The target is gluconokinase from Trypanosoma, an enzyme that phosphorylates gluconate. The site is a patch of helices and neighbouring loops, which a 71-residue minibinder meets with its first and third helices. All structures and binding outcomes here come from computation, and none has been measured.

Target sequence: MTALTAVAVVVCGSSGTGKTTIGSQLAQSIGWRFVDADDYHPSSNVHKMASGIPLDDNDRLPWLQRLRHEVIENIKPTSTTTITTTGAADNNNDNNTNNNSTGKDEKEEGGGGVVIACSALRRKYRDVLRGSESNNTKHNVTVFFVELVGDIAVVAQRLQGRQHAYMPPTLLTSQYAILEPLQTEEELGMKVSVELEPQEMVHAVVVELRQRGLLQR

Starting binder sequence: MKINHQEIPVVPDESLAKLFAAQRGEGVSKEEIEGTIEMLKRYKKQFKDNKNVVRVIDFLLKSFKKELAKF

Modelled complex:
């Protein structure tokens, strides 16, 4: 039992694992804002990816720091008193900048949390999102990782079926080459198989978040 | 400055695109498949201590050998 808490759930994994689908469905199911980390890439990264050039640590770390600063550290914590749908949609917790952001059509999310789709393939990337510690005592932000796990053969087959004409060849092999699986003994999170149906995947995450006290009943 | 960030060497995604083309019958010759297999074997030796790279390359090798067997 803790005081006021802000939670970020990061749905991570390689391309083709369904991060955006699962992340957006999870966010909708629990009433939280959904953010796609790809929207936070600087234009140089976007150009590299469009050219089929893999990103390196120098490309990724600033992008992840921006995501940490602009999304994770800005989650407004919520009381654990009531589970009402955050009807306070009119609370304009944004001071006028609600013209952003993600999602545009965007729903007013419930307070206290955000769901982020972000590959976060290496431990050092997850460390940036997690933060070394909340030395900023404004409020605690708990980051929980949901790794979508799939054998590369399964994931490659899914990508083959969803290939878009405007995209360069996928960078799947490069992503698997740098992948460092979530270390659940040391990193707060869970692994979910991509072979489950999406509703089953979302349900498993919701159950785990509730069991850990990261989601109000 | 290639390996300065424990950078994992780029696994050639062109090999994956070529594999998809071969699986669809889109003009990948036997010689191209054989050459890709030899390149991947060499790449595997170069990166033998990287489990993720080895796993990716083994997937590609298995897949290309399956396509080669169709000739």

Each candidate makes one or two swaps in the parent sequence, meaning the best design so far, and replaces it only if predicted to bind better.

The D13N/F20Y candidate, with both swaps in helix 1, is predicted to bind about as strongly as the starting design, which stays. Like the aspartate, Asn13 hydrogen-bonds to target Thr173 and Ser174, suggesting that the charge is dispensable. Tyr20 still lies against target Gln160 and adds contacts with Pro169 and the Ala156 backbone, while binder Ala17 leaves Pro169.

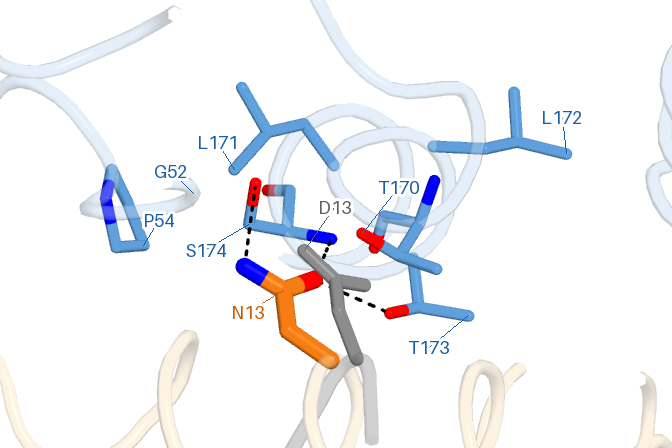
D13N near target Thr170, Thr173 and Ser174, with the old side chain gray, the new one orange and target residues blue. The close-ups each come from a single predicted structure, whose polar contacts are dashed; the text goes by what most predictions agree on, which may be fewer bonds.

Against the parent sequence, V10M/F59A loses on predicted affinity and cannot be placed reliably. Binder Val10 has no steady contact, whereas Phe59 in helix 3 covers target Ile152, Ala153 and Ala156. Stripping the ring from that hydrophobic patch is the likelier cause, though neither swap is tested alone.

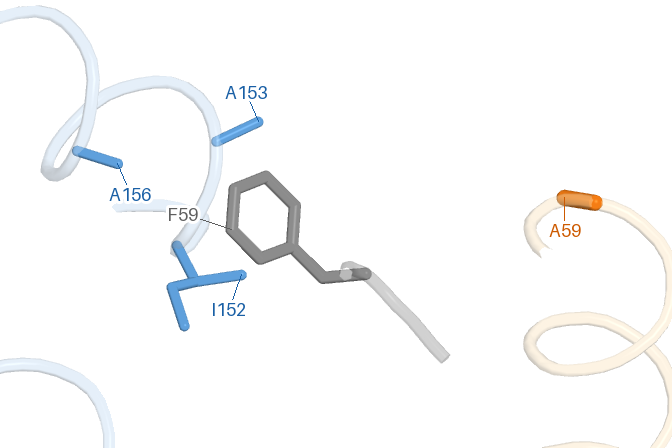
F59A, overlaid on the parent pose, beside target Ile152, Ala153 and Ala156.

The D13V/Q23L mutant is expected to bind less avidly than the parent sequence, and its pose is uncertain. Both swaps put hydrocarbon in place of polar groups on helix 1. Valine cannot reproduce the side-chain hydrogen bonds to target Thr173 and Ser174, nor leucine the one to Gln160, and either loss could matter.

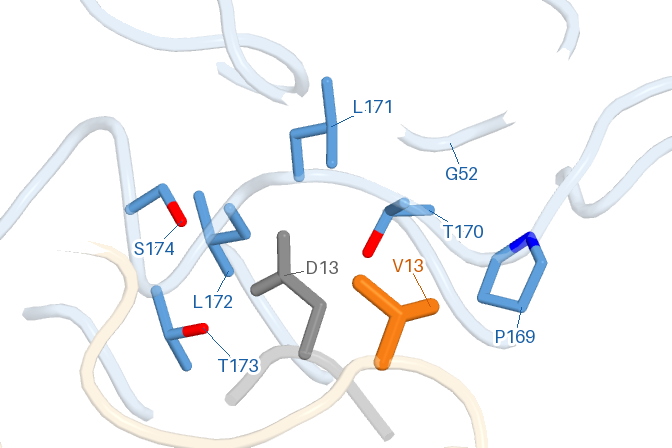
D13V, overlaid on the parent pose, near target Thr170, Thr173 and Ser174.

The N50L/N52Y candidate is predicted to bind less strongly. In the parent sequence, loop residue Asn50 only grazes target Ala177, while Asn52 in helix 3 rests on it and hydrogen-bonds to the target's Leu179 backbone. The bulkier pair may disrupt this arrangement, but there is no dependable pose to inspect.

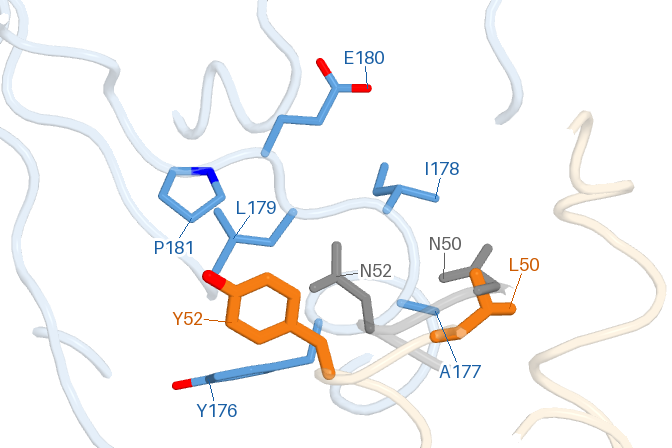
N50L/N52Y beside target Ala177, Ile178 and Leu179.

Against the parent sequence, H5K ties on predicted affinity and is not kept. His5 in helix 1 has no lasting partner, and lysine merely brushes target Asp57. Opposite charges that meet so loosely in water usually contribute little.

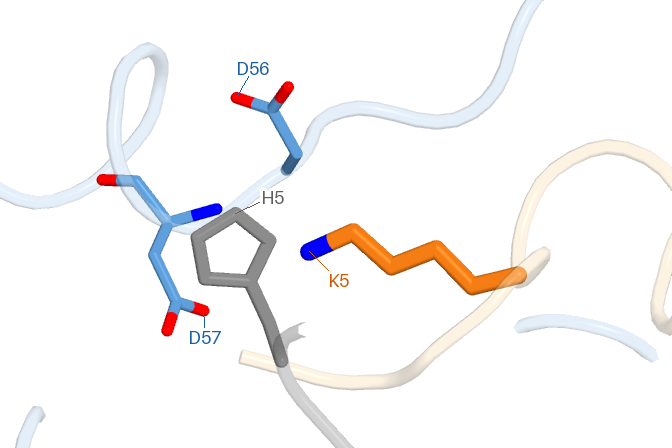
H5K near target Asp56 and Asp57, with the old binder overlaid on the new pose.

The Q23R/N52T mutant is expected to bind less avidly than the parent sequence. It gives up the amides that hydrogen-bond to target Gln160 and the Leu179 backbone. Arginine is longer and threonine branches earlier, so either may miss the original geometry, although no clear pose emerges to show it.

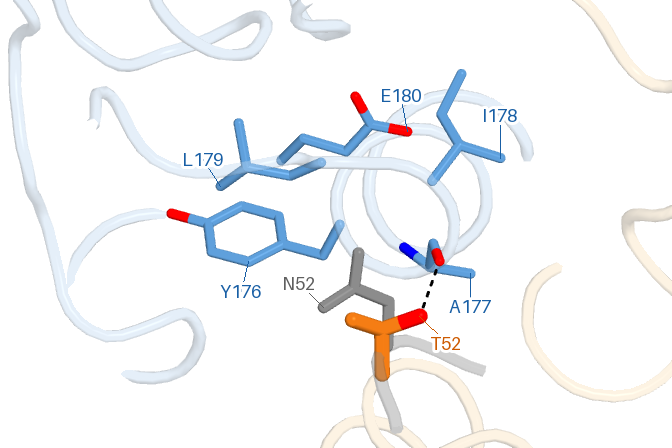
N52T beside target Tyr176, Ala177 and Leu179.

The D13E candidate is predicted to bind more strongly, and it becomes the parent sequence. Binder Asp13 hydrogen-bonds to the hydroxyls of target Thr173 and Ser174 and to the Thr173 backbone. Glu13 keeps these bonds and also reaches the backbone of target Leu171, Leu172 and Ser174. Backbone NH groups are typically exposed where a helix begins, and the extra methylene seems to let the carboxylate cap this one more fully. Elsewhere, binder Pro12 meets target Thr173 and binder Asn52 bonds to the target's Ala177 backbone, while binder Ala17 loses target Pro169.

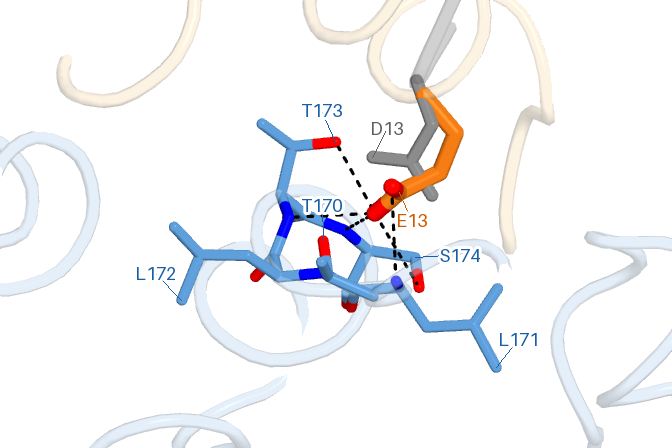
D13E beside the target stretch from Thr170 to Ser174.

Against the new parent sequence, Q6E ties on computed affinity and is set aside. Gln6 in helix 1 makes no consistent contact, and glutamate only skims target Asp57, perhaps too lightly for repulsion to count. Binder Leu16 picks up target Thr170 without evident benefit.

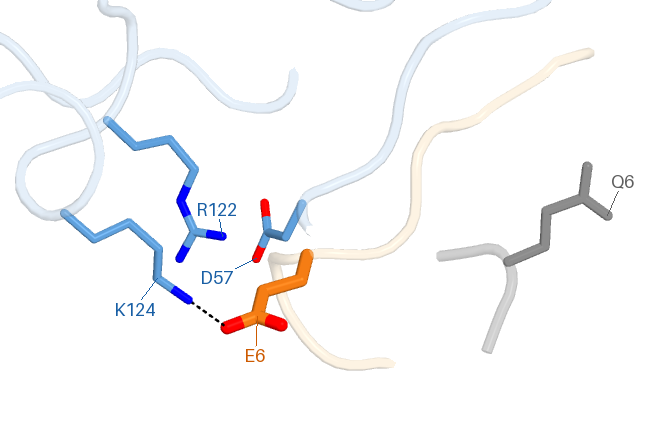
Q6E near target Asp57, Arg122 and Lys124, with the old binder overlaid on the new pose.

The N52L mutant is expected to bind far less avidly than the parent sequence, and it finds no convincing pose. In the parent, binder Asn52 hydrogen-bonds to the backbone of target Ala177 and Leu179. Leucine has a similar shape but no polar group, so this lone swap suggests that the amide is what matters.

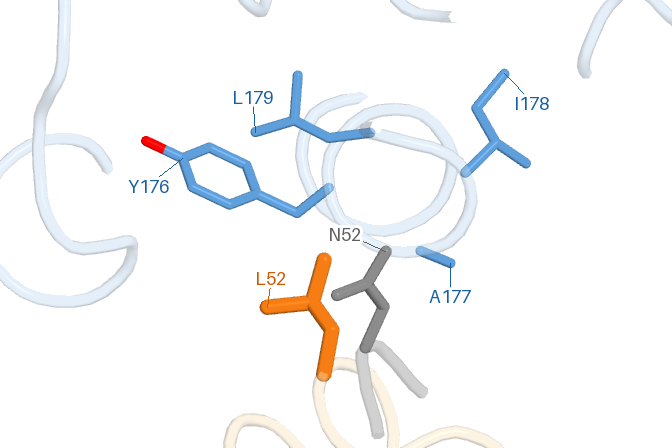
N52L, overlaid on the parent pose, beside target Ala177 and Leu179.

The V10E/V56L candidate is predicted to bind much less strongly. In the parent sequence, binder Val10 now touches target Pro54, and Val56 in helix 3 nestles among target Ile152, Thr173 and Tyr176. A charge may be unwelcome against proline, or leucine may overfill the hollow. With paired swaps and no trustworthy pose, the cause stays open.

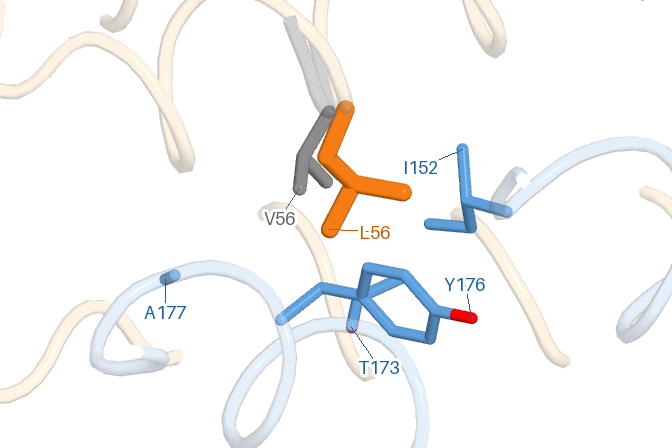
V56L, overlaid on the parent pose, among target Ile152, Thr173 and Tyr176.

Against the parent sequence, Q6N/N52H loses on modelled affinity, and its placement is unclear. Binder position 6 lacks a steady contact and has already tolerated glutamate, so suspicion falls on His52. Histidine can form hydrogen bonds, but its ring may not present them to the target backbone as asparagine does.

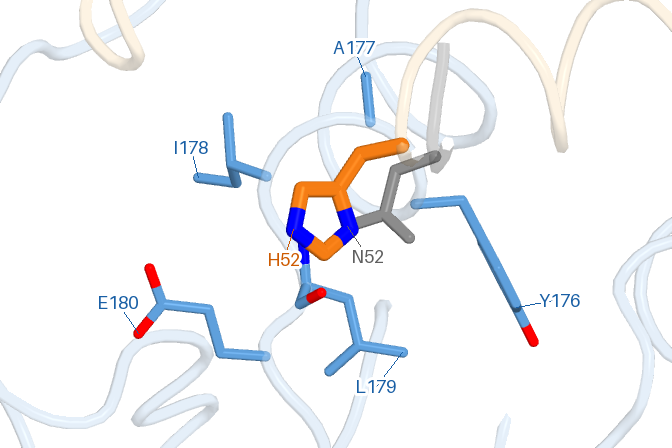
N52H beside target Ala177, Ile178 and Leu179.

The F20M mutant is expected to bind less avidly than the parent sequence. Binder Phe20 lies against target Gln160 and Gln163, and flexible methionine may be a poor substitute for a flat ring there. Its own contacts cannot be assigned with confidence.

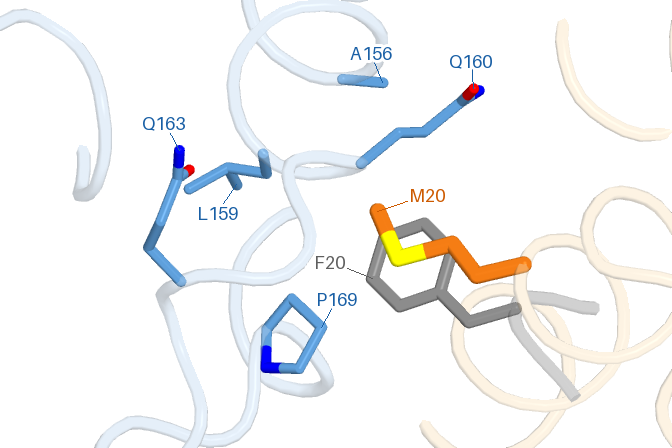
F20M near target Ala156, Gln160 and Gln163.

The L60F candidate is predicted to bind much less strongly, with no reliable pose. Leu60 in helix 3 hardly reaches target Thr173, so lost contacts do not explain a drop this large. The ring might crowd the interface or disturb the binder's own packing.

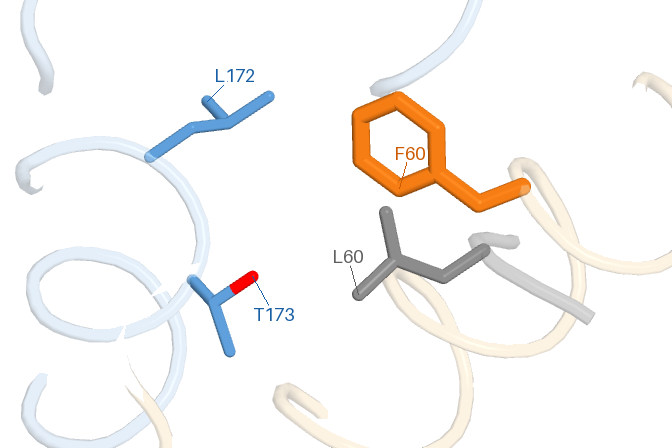
L60F beside target Leu172 and Thr173.

Against the parent sequence, P9L/V10I wins on predicted affinity, and both swaps are carried forward. Binder Pro9 only grazes target Pro54 and Ser174, whereas Leu9 settles against both and reaches Ile178. Ile10 touches target Pro54 more lightly than valine does, and binder Val56 gains target Ala177. The added nonpolar packing points to Leu9, but no candidate isolates it.

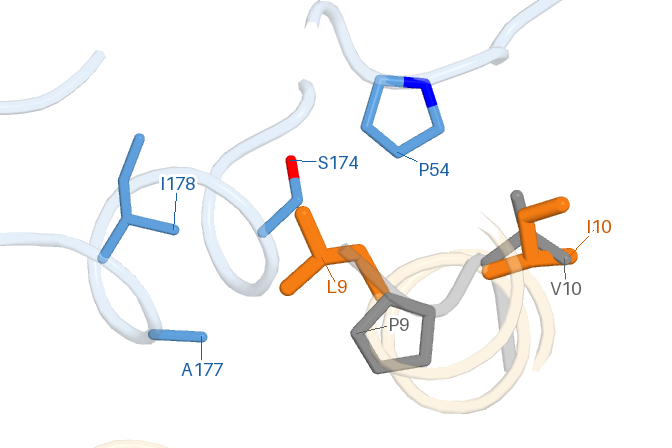
P9L/V10I near target Pro54, Ser174 and Ile178.

The P12L mutant is expected to bind far more avidly than the parent sequence, and it takes over that role. The contacts do not explain why: either residue hydrogen-bonds to target Thr173 through its own backbone, and binder Asn52 even loses its bond to target Ala177. Proline lacks a backbone NH and restricts the chain, so replacing it may help helix 1 adopt its bound shape.

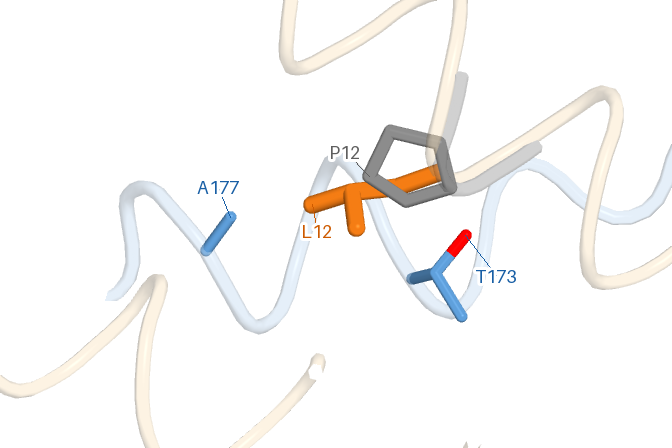
P12L beside target Thr173 and Ala177.

The V56I candidate is predicted to bind less strongly. Isoleucine meets the same target residues as valine, namely Ile152, Thr173, Tyr176 and Ala177, and binder Asn52 regains its bond to Ala177, so the contacts give no reason for the loss. The hollow may simply be valine-sized, which would also fit the V10E/V56L result.

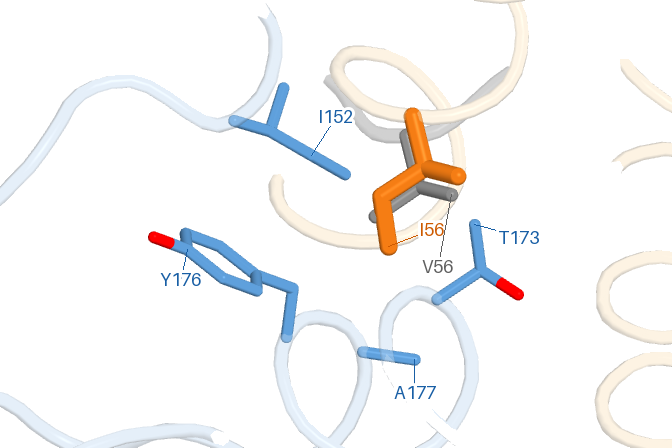
V56I among target Ile152, Thr173, Tyr176 and Ala177.

Against the parent sequence, N52I loses heavily on predicted affinity and yields no credible pose. Like leucine, isoleucine could offer nonpolar surface to target Ala177, but its side chain cannot hydrogen-bond to the Leu179 backbone. This again suggests that the position needs its amide.

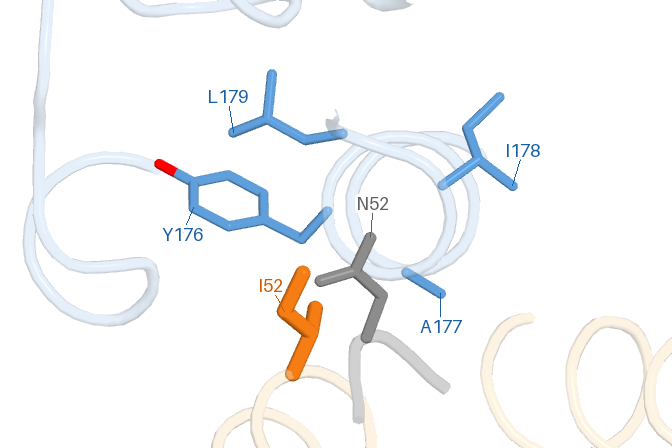
N52I beside target Tyr176, Ala177 and Leu179.

The best design overall is P9L/V10I/P12L/D13E. It is predicted to bind far better than the start, and its interface is modelled with confidence.

Final binder sequence: MKINHQEILIVLEESLAKLFAAQRGEGVSKEEIEGTIEMLKRYKKQFKDNKNVVRVIDFLLKSFKKELAKF

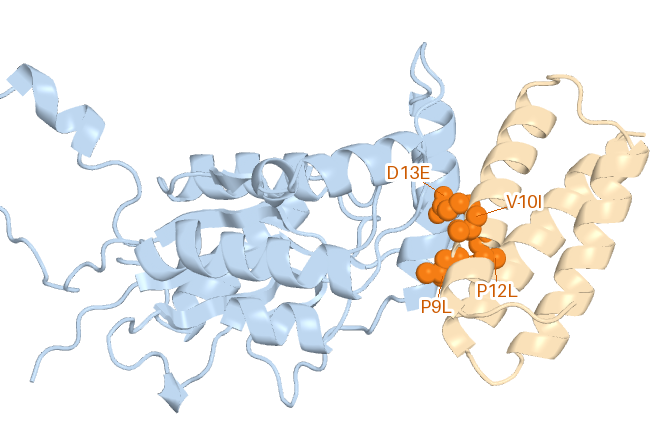
The final complex, with the target pale blue, the binder pale orange and the side chains that differ from the start as orange spheres.

For this target, the predictions favor polar anchors on its backbone, surrounded by closely fitted packing. Binder position 13 does best with glutamate, which reaches the target from Leu171 to Ser174. Position 52 does best with asparagine, bonded to the target's Leu179 backbone, and every candidate that replaces it falls behind.

Along helix 1, the predictions favor leucine over proline at position 12, and Leu9 together with Ile10 near target Pro54. They retain the aromatic Phe20 and polar Gln23 at target Gln160, while the untested binder Leu16 lies on target Leu172 and Thr173. On helix 3 they favor compact Val56, Phe59 over the target's Ile152 patch, and Leu60 beside target Thr173, although the evidence for Gln23 and Phe59 comes only from paired swaps. Adding charge at binder position 5 or 6 makes little predicted difference. The changes to avoid are hydrophobic residues at the polar anchors, loss of the ring at position 20 or 59, and extra bulk at position 56 or 60.